Biochemist: The target is a glutaredoxin domain-containing protein from Gammaproteobacteria, with this sequence: MPLKALALLLFSLVIADYFHLLEPRLTPNNKSVILYSTSWCRYCEQARDFFTRQNIHFIEKDIERDPIARQEYEQYHGQGVPLIVINDTLMQGFQARRFQQLYEK

The starting nanobody, numbered sequentially along its chain, is: QVQLQESGGGLVQAGGSLRLSCAASGSIVSNNSMGWYRQAPGKQREFVAISSDGRTYYAGSVKGRFTISRDNAKNTVYLQMNSLEPEDTAVYYCNVFVGGWFYWGQGTQVTVSA

Structural biologist: Every structure here, and every gain, loss or tie in binding, is computed rather than measured.

Biochemist: The first trial makes G99N and F102I in the binder's CDR3. Gly99 grazes the target's Tyr43, while Phe102 lies against Trp40, Gly80 and Val81 and shares a backbone hydrogen bond with Gln79. Should I worry about binding?

Structural biologist: Yes, it is predicted to worsen sharply. No reliable complex emerges, and either mutation could be responsible. The starting design remains our template.

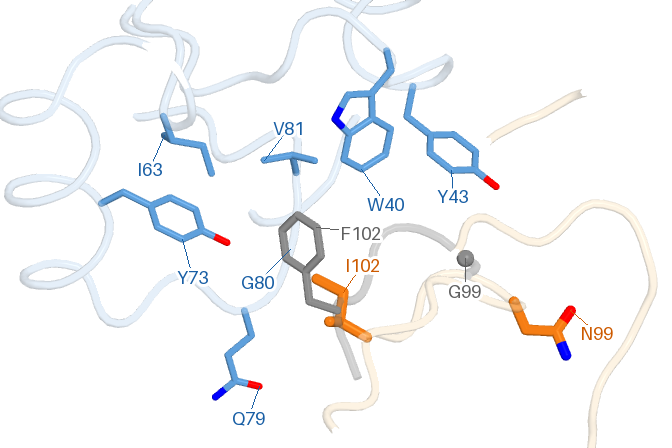
G99N and F102I are overlaid on the template's pose near Trp40, Tyr43 and Val81, with old side chains gray, new ones orange and target residues blue. The close-ups each come from a single predicted structure, whose polar contacts are dashed; some don't hold up in repeat predictions, and the text doesn't count them.

Biochemist: Is binding enhanced by F102W alone, at that same spot against the target's Trp40, Gly80 and Val81?

Structural biologist: No, predicted binding is greatly diminished, and the binder has no convincing placement. Tryptophan is still aromatic, but its double ring may be too large for the space.

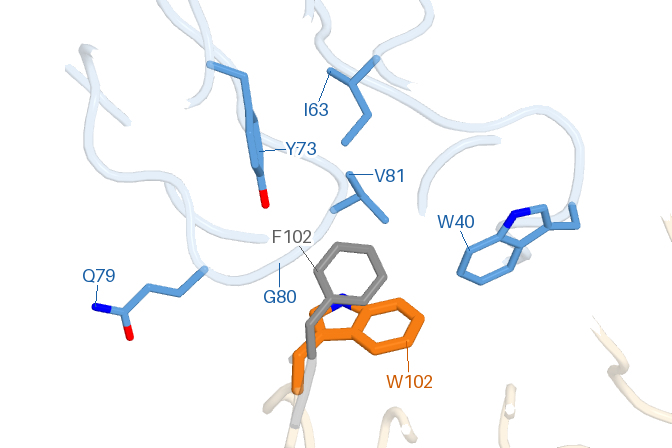
F102W is overlaid on the template's pose beside target Trp40, Gly80 and Val81.

Biochemist: Next come G100P and F102Y. The binder's Gly100 makes a backbone hydrogen bond with the target's Val81, close to where Phe102 rests. Weaker or stronger?

Structural biologist: Much weaker in the prediction, with no dependable pose. Proline lacks an amide hydrogen and restricts the backbone, which could disrupt this loop, but the trial doesn't separate the two mutations.

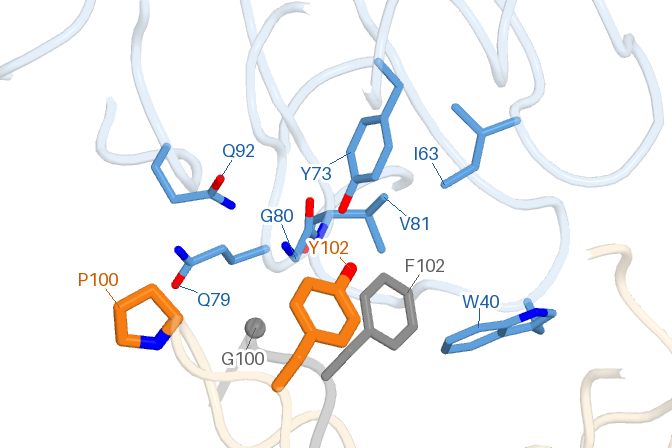
G100P and F102Y are overlaid on the template's pose near target Trp40, Gln79 and Val81.

Biochemist: Does G99T favour binding or disfavour it? The binder's glycine only brushes the target's Tyr43.

Structural biologist: It is predicted to disfavour it strongly, leaving the binding position uncertain. Such a light contact hardly explains that. Perhaps the loop needs a backbone shape that comes easily only to glycine.

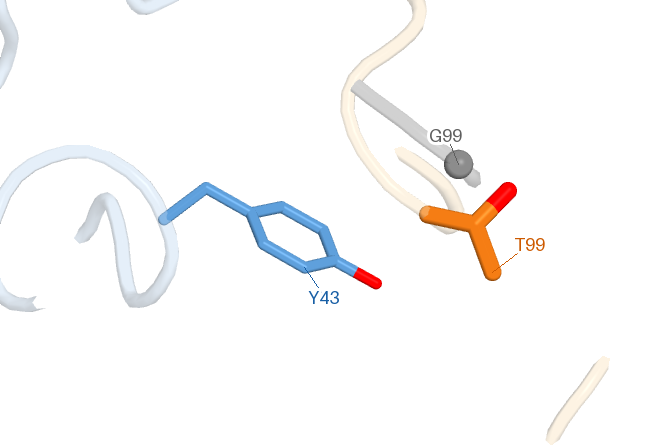
G99T is shown with the target's Tyr43.

Biochemist: Now S52D in CDR2, with F97N in CDR3. Ser52 just reaches the target's Trp40, and Phe97 nestles against Trp40, Cys41, Tyr43 and Val81. Does the pair hurt binding?

Structural biologist: No, it is predicted to help, and this becomes the template. Asp52 forms a salt bridge with the target's Arg42, while Asn97 rests on Tyr43 and hydrogen bonds to Val81's backbone.

Elsewhere, the backbones of binder Arg45 and Gly99 gain hydrogen bonds to Arg70 and Tyr43 respectively, and binder Phe47 meets Trp40, though Tyr37 loses its hydrogen bond to the target's Glu64. Charge pairing and a polar partner for the target's backbone could both contribute, so neither mutation gets sole credit.

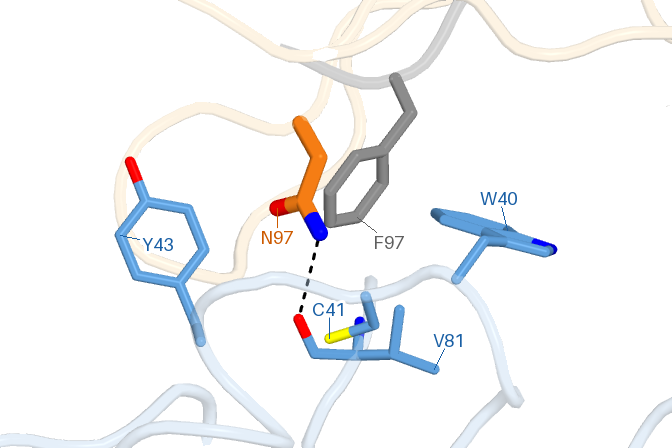
F97N is shown among target Trp40, Cys41, Tyr43 and Val81.

Biochemist: In this template, Phe102 contacts the target's Trp40 and the stretch from Gln79 to Val81. Is F102I on its own cause for concern?

Structural biologist: Yes, computed binding falls steeply, and no trustworthy pose is found. A branched aliphatic side chain probably can't cover that surface as a flat ring does.

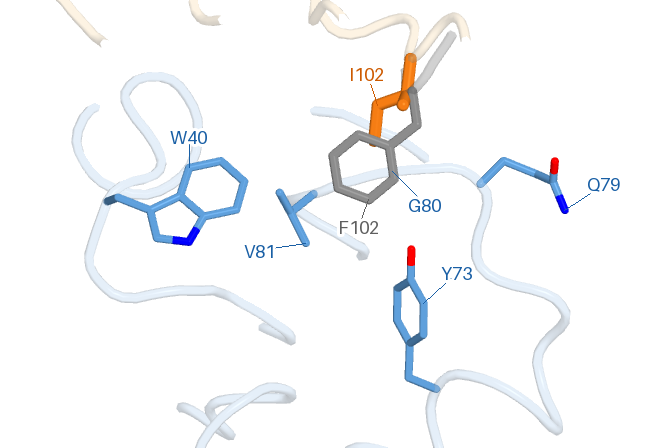
F102I is overlaid on the template's pose beside target Trp40, Gln79, Gly80 and Val81.

Biochemist: Ile50 in CDR2 leans on the target's Trp40. Does I50W enhance binding?

Structural biologist: Yes, the prediction improves, so Trp50 joins the template. It also lies against Trp40, and its broad ring plausibly offers more surface to that aromatic partner. The binder's Tyr37 regains its hydrogen bond to Glu64, and Asp52 now packs against Arg42 too.

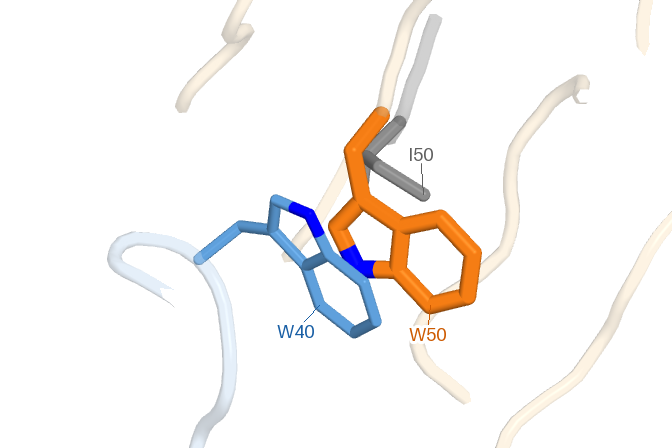
I50W is shown against the target's Trp40.

Biochemist: The backbone of binder Gly99 hydrogen bonds to the target's Tyr43, and that of Gly100 to Val81 and Gln92. With G99N and G100Y, is the binder weaker or stronger?

Structural biologist: Far weaker, as modelled. Tyr100 keeps the Gln92 bond, touches Tyr43 and Gly93, and bonds to Phe94's backbone, while binder Asn97 reaches Trp40. But the Val81 bond goes, and Asn99 only skims Tyr43. Binder Tyr37 and Asp52 also lose their packing on Trp40 and Arg42. The added contacts apparently don't make up for a disturbed loop.

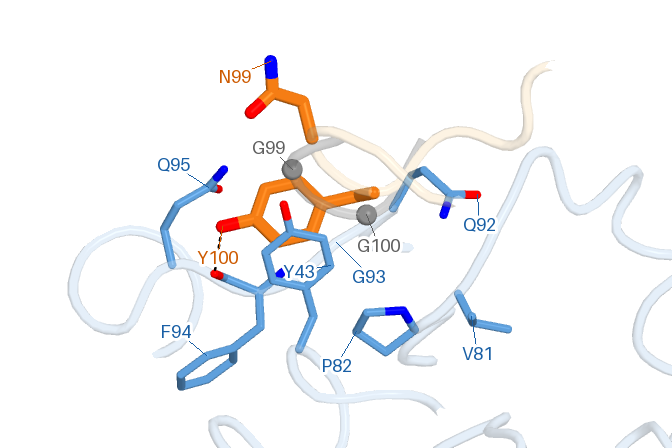
G99N and G100Y are shown near target Tyr43, Val81, Gln92 and Phe94.

Biochemist: Take Y57R with G100Y. Tyr57 in CDR2 sits against the target's Trp40, and Gly100 has those backbone bonds to Val81 and Gln92. Is that favourable or unfavourable?

Structural biologist: Very unfavourable by prediction, with no credible docked arrangement. Losing a ring beside Trp40 could matter, as could adding bulk at the glycine.

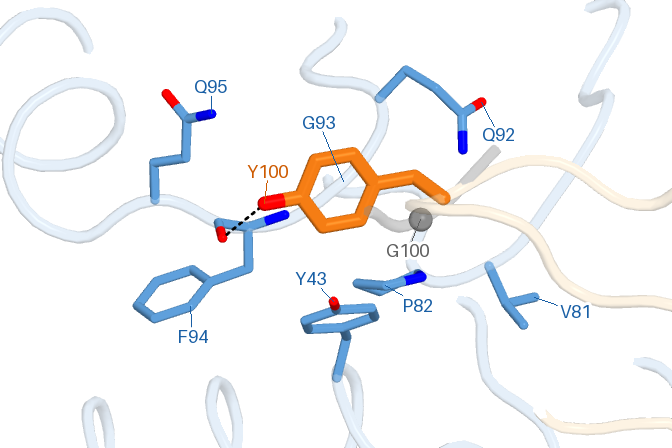
G100Y is shown near target Tyr43, Val81 and Gln92.

Biochemist: Suppose Y57R comes with G99P instead, replacing the ring on the target's Trp40 and the glycine bonded to Tyr43. Does that hurt?

Structural biologist: Yes, it is expected to hurt badly, and again the complex is poorly defined. Proline may force the loop out of shape, but its effect can't be untangled from the arginine's.

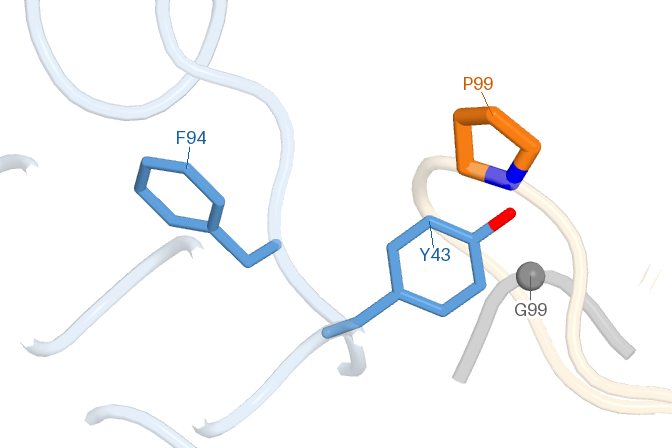
G99P is shown with target Tyr43 and Phe94.

Biochemist: Now F102Y alone. Phe102 covers the target's Trp40, Gln79, Gly80 and Val81, with a backbone bond to Gln79. Might this wreck binding?

Structural biologist: No, it is predicted to enhance it, and Tyr102 is carried into the template. It keeps the Gln79 bond and the packing from Gln79 to Val81. It leaves Trp40, as does binder Tyr37, and Gly100 loses its Val81 bond, so the contacts don't explain the gain. The result does suggest that proline was the trouble in the earlier G100P pairing, although the template has changed since.

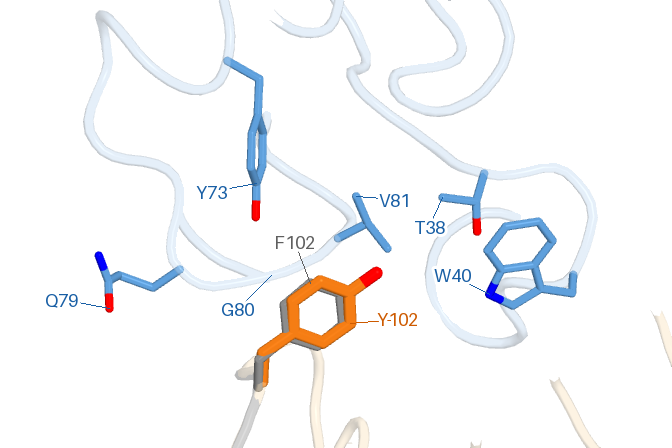
F102Y is shown beside target Trp40, Gln79, Gly80 and Val81.

Biochemist: Is binding enhanced by N97L with Y102F? Binder Asn97 touches the target's Tyr43 and bonds to Val81's backbone, and Tyr102 lies along Gln79 to Val81.

Structural biologist: No, the prediction is essentially unaltered, so the template stays. Leu97 packs against Tyr43 and Val81 without the hydrogen bond. Phe102 and Tyr37 return to Trp40, and Gly100 recovers its Val81 bond. Nonpolar packing seems able to stand in for the polar contact, though opposing effects of the two mutations could be cancelling.

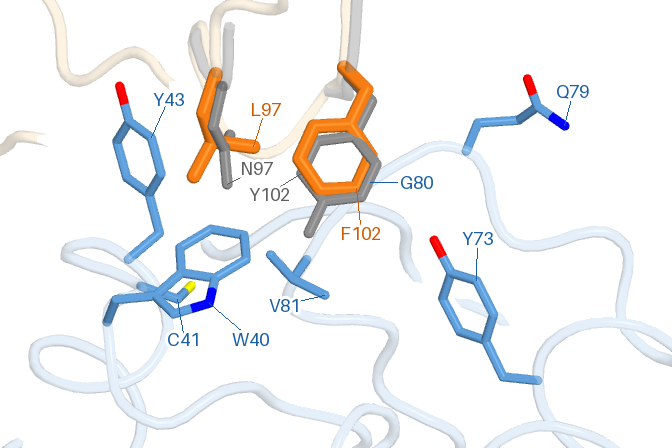
N97L and Y102F are shown among target Trp40, Tyr43, Gln79 and Val81.

Biochemist: The template's Gly100 bonds through its backbone to the target's Gln92. Weaker or stronger with G100N?

Structural biologist: Predicted to be much weaker, with no well-supported pose. Even a modest side chain is costly here, suggesting that the loop relies on glycine's small size or flexibility.

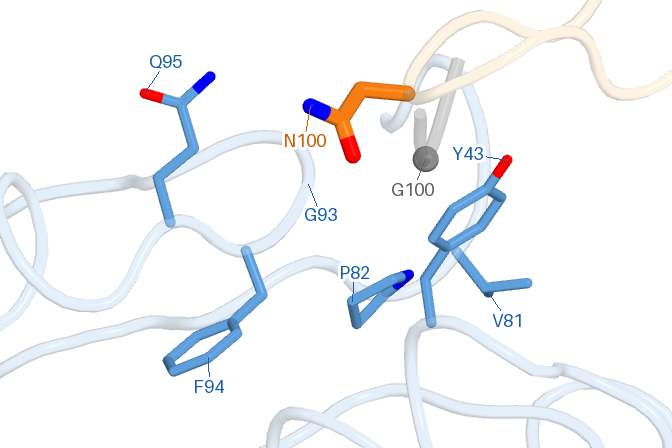
G100N is overlaid on the template's pose near target Tyr43, Val81 and Gly93.

Biochemist: Does Y57L favour binding or disfavour it, given that the binder's Tyr57 rests on the target's Trp40?

Structural biologist: The modelling disfavours it heavily. Leu57 still touches Trp40, and binder Arg55 gains a salt bridge to Glu45, but the framework's Tyr37 and Phe47 both lose hold of the target's Glu64. The aromatic ring may help seat the whole binder in a way leucine cannot.

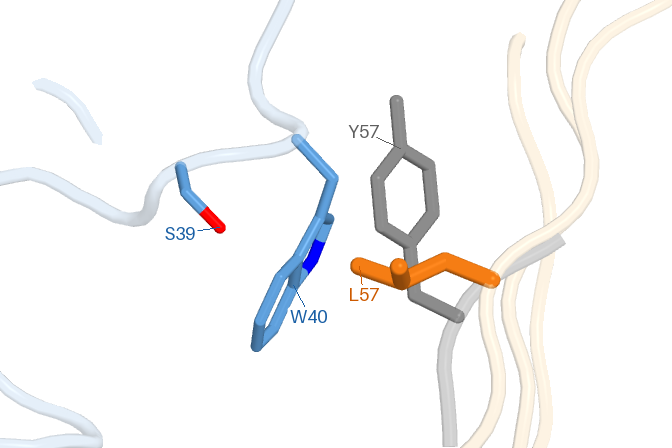
Y57L is shown beside target Ser39 and Trp40.

Biochemist: Then W50I with N97I. Binder Trp50 lies on the target's Trp40, while Asn97 meets Tyr43 and the Val81 backbone. Do these hurt binding?

Structural biologist: Yes, the predicted loss is large. Both isoleucines touch Trp40, but position 97 gives up Tyr43 and Val81. Binder Gly100 regains its Val81 bond, yet Tyr37 parts from Glu64 and Gln44 from Arg70. Undoing the helpful tryptophan probably contributes, and isoleucine's branching near the backbone may suit 97 less than leucine does.

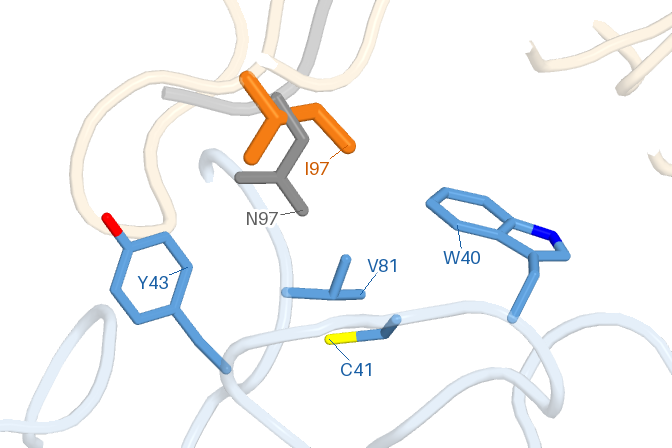
N97I is shown among target Trp40, Cys41, Tyr43 and Val81.

Biochemist: Asn32 in CDR1 has only glancing contact with the target's Arg42 and Tyr43. Should N32D worry me?

Structural biologist: Yes, binding is predicted to get far worse. Asp32 hydrogen bonds to Tyr43 but makes no salt bridge with Arg42. Binder Arg55 pairs with Glu45 and Gly100 bonds to Val81, while Asn97 loses its packing on Tyr43. These shifts don't clearly explain so large a drop, though a charge without a counterpart could be costly.

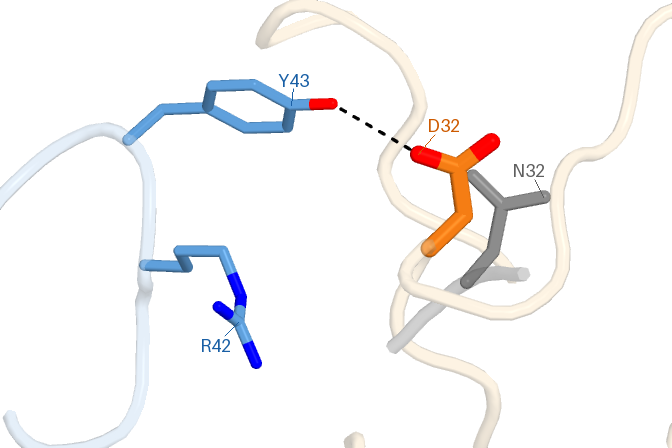
N32D is shown with target Arg42 and Tyr43.

Biochemist: Which design comes out best overall?

Structural biologist: The one carrying I50W, S52D, F97N and F102Y, which has a confidently modelled interface and is predicted to bind far better than the start: QVQLQESGGGLVQAGGSLRLSCAASGSIVSNNSMGWYRQAPGKQREFVAWSDDGRTYYAGSVKGRFTISRDNAKNTVYLQMNSLEPEDTAVYYCNVNVGGWYYWGQGTQVTVSA

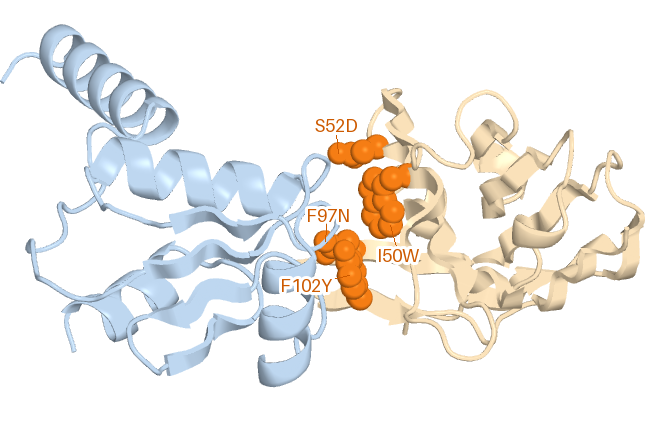
The final complex has the target in pale blue, the binder in pale orange and side chains that differ from the start as orange spheres.

Biochemist: What does this target want from a binder?

Structural biologist: The predictions favour aromatic rings around the target's Trp40, supplied by binder Phe47, Trp50 and Tyr57. They also favour Asp52 opposite Arg42, together with Asn97 beside Tyr43 and Val81, although leucine at 97 is tolerated alongside Phe102.

In CDR3, they favour glycines at 99 and 100, whose backbones bond to Tyr43 and Gln92, and a single aromatic ring at 102, preferably tyrosine, along Gln79 to Val81. The binder's Trp101 against Gln79 and Gln92, Tyr37 and Phe47 at Glu64, and Gln44 and Arg45 at Arg70 complete the interface, though no trial mutates them.

The changes to avoid, on these predictions, are replacing either CDR3 glycine, putting isoleucine or tryptophan at 102, removing the ring at 57, and placing aspartate at 32.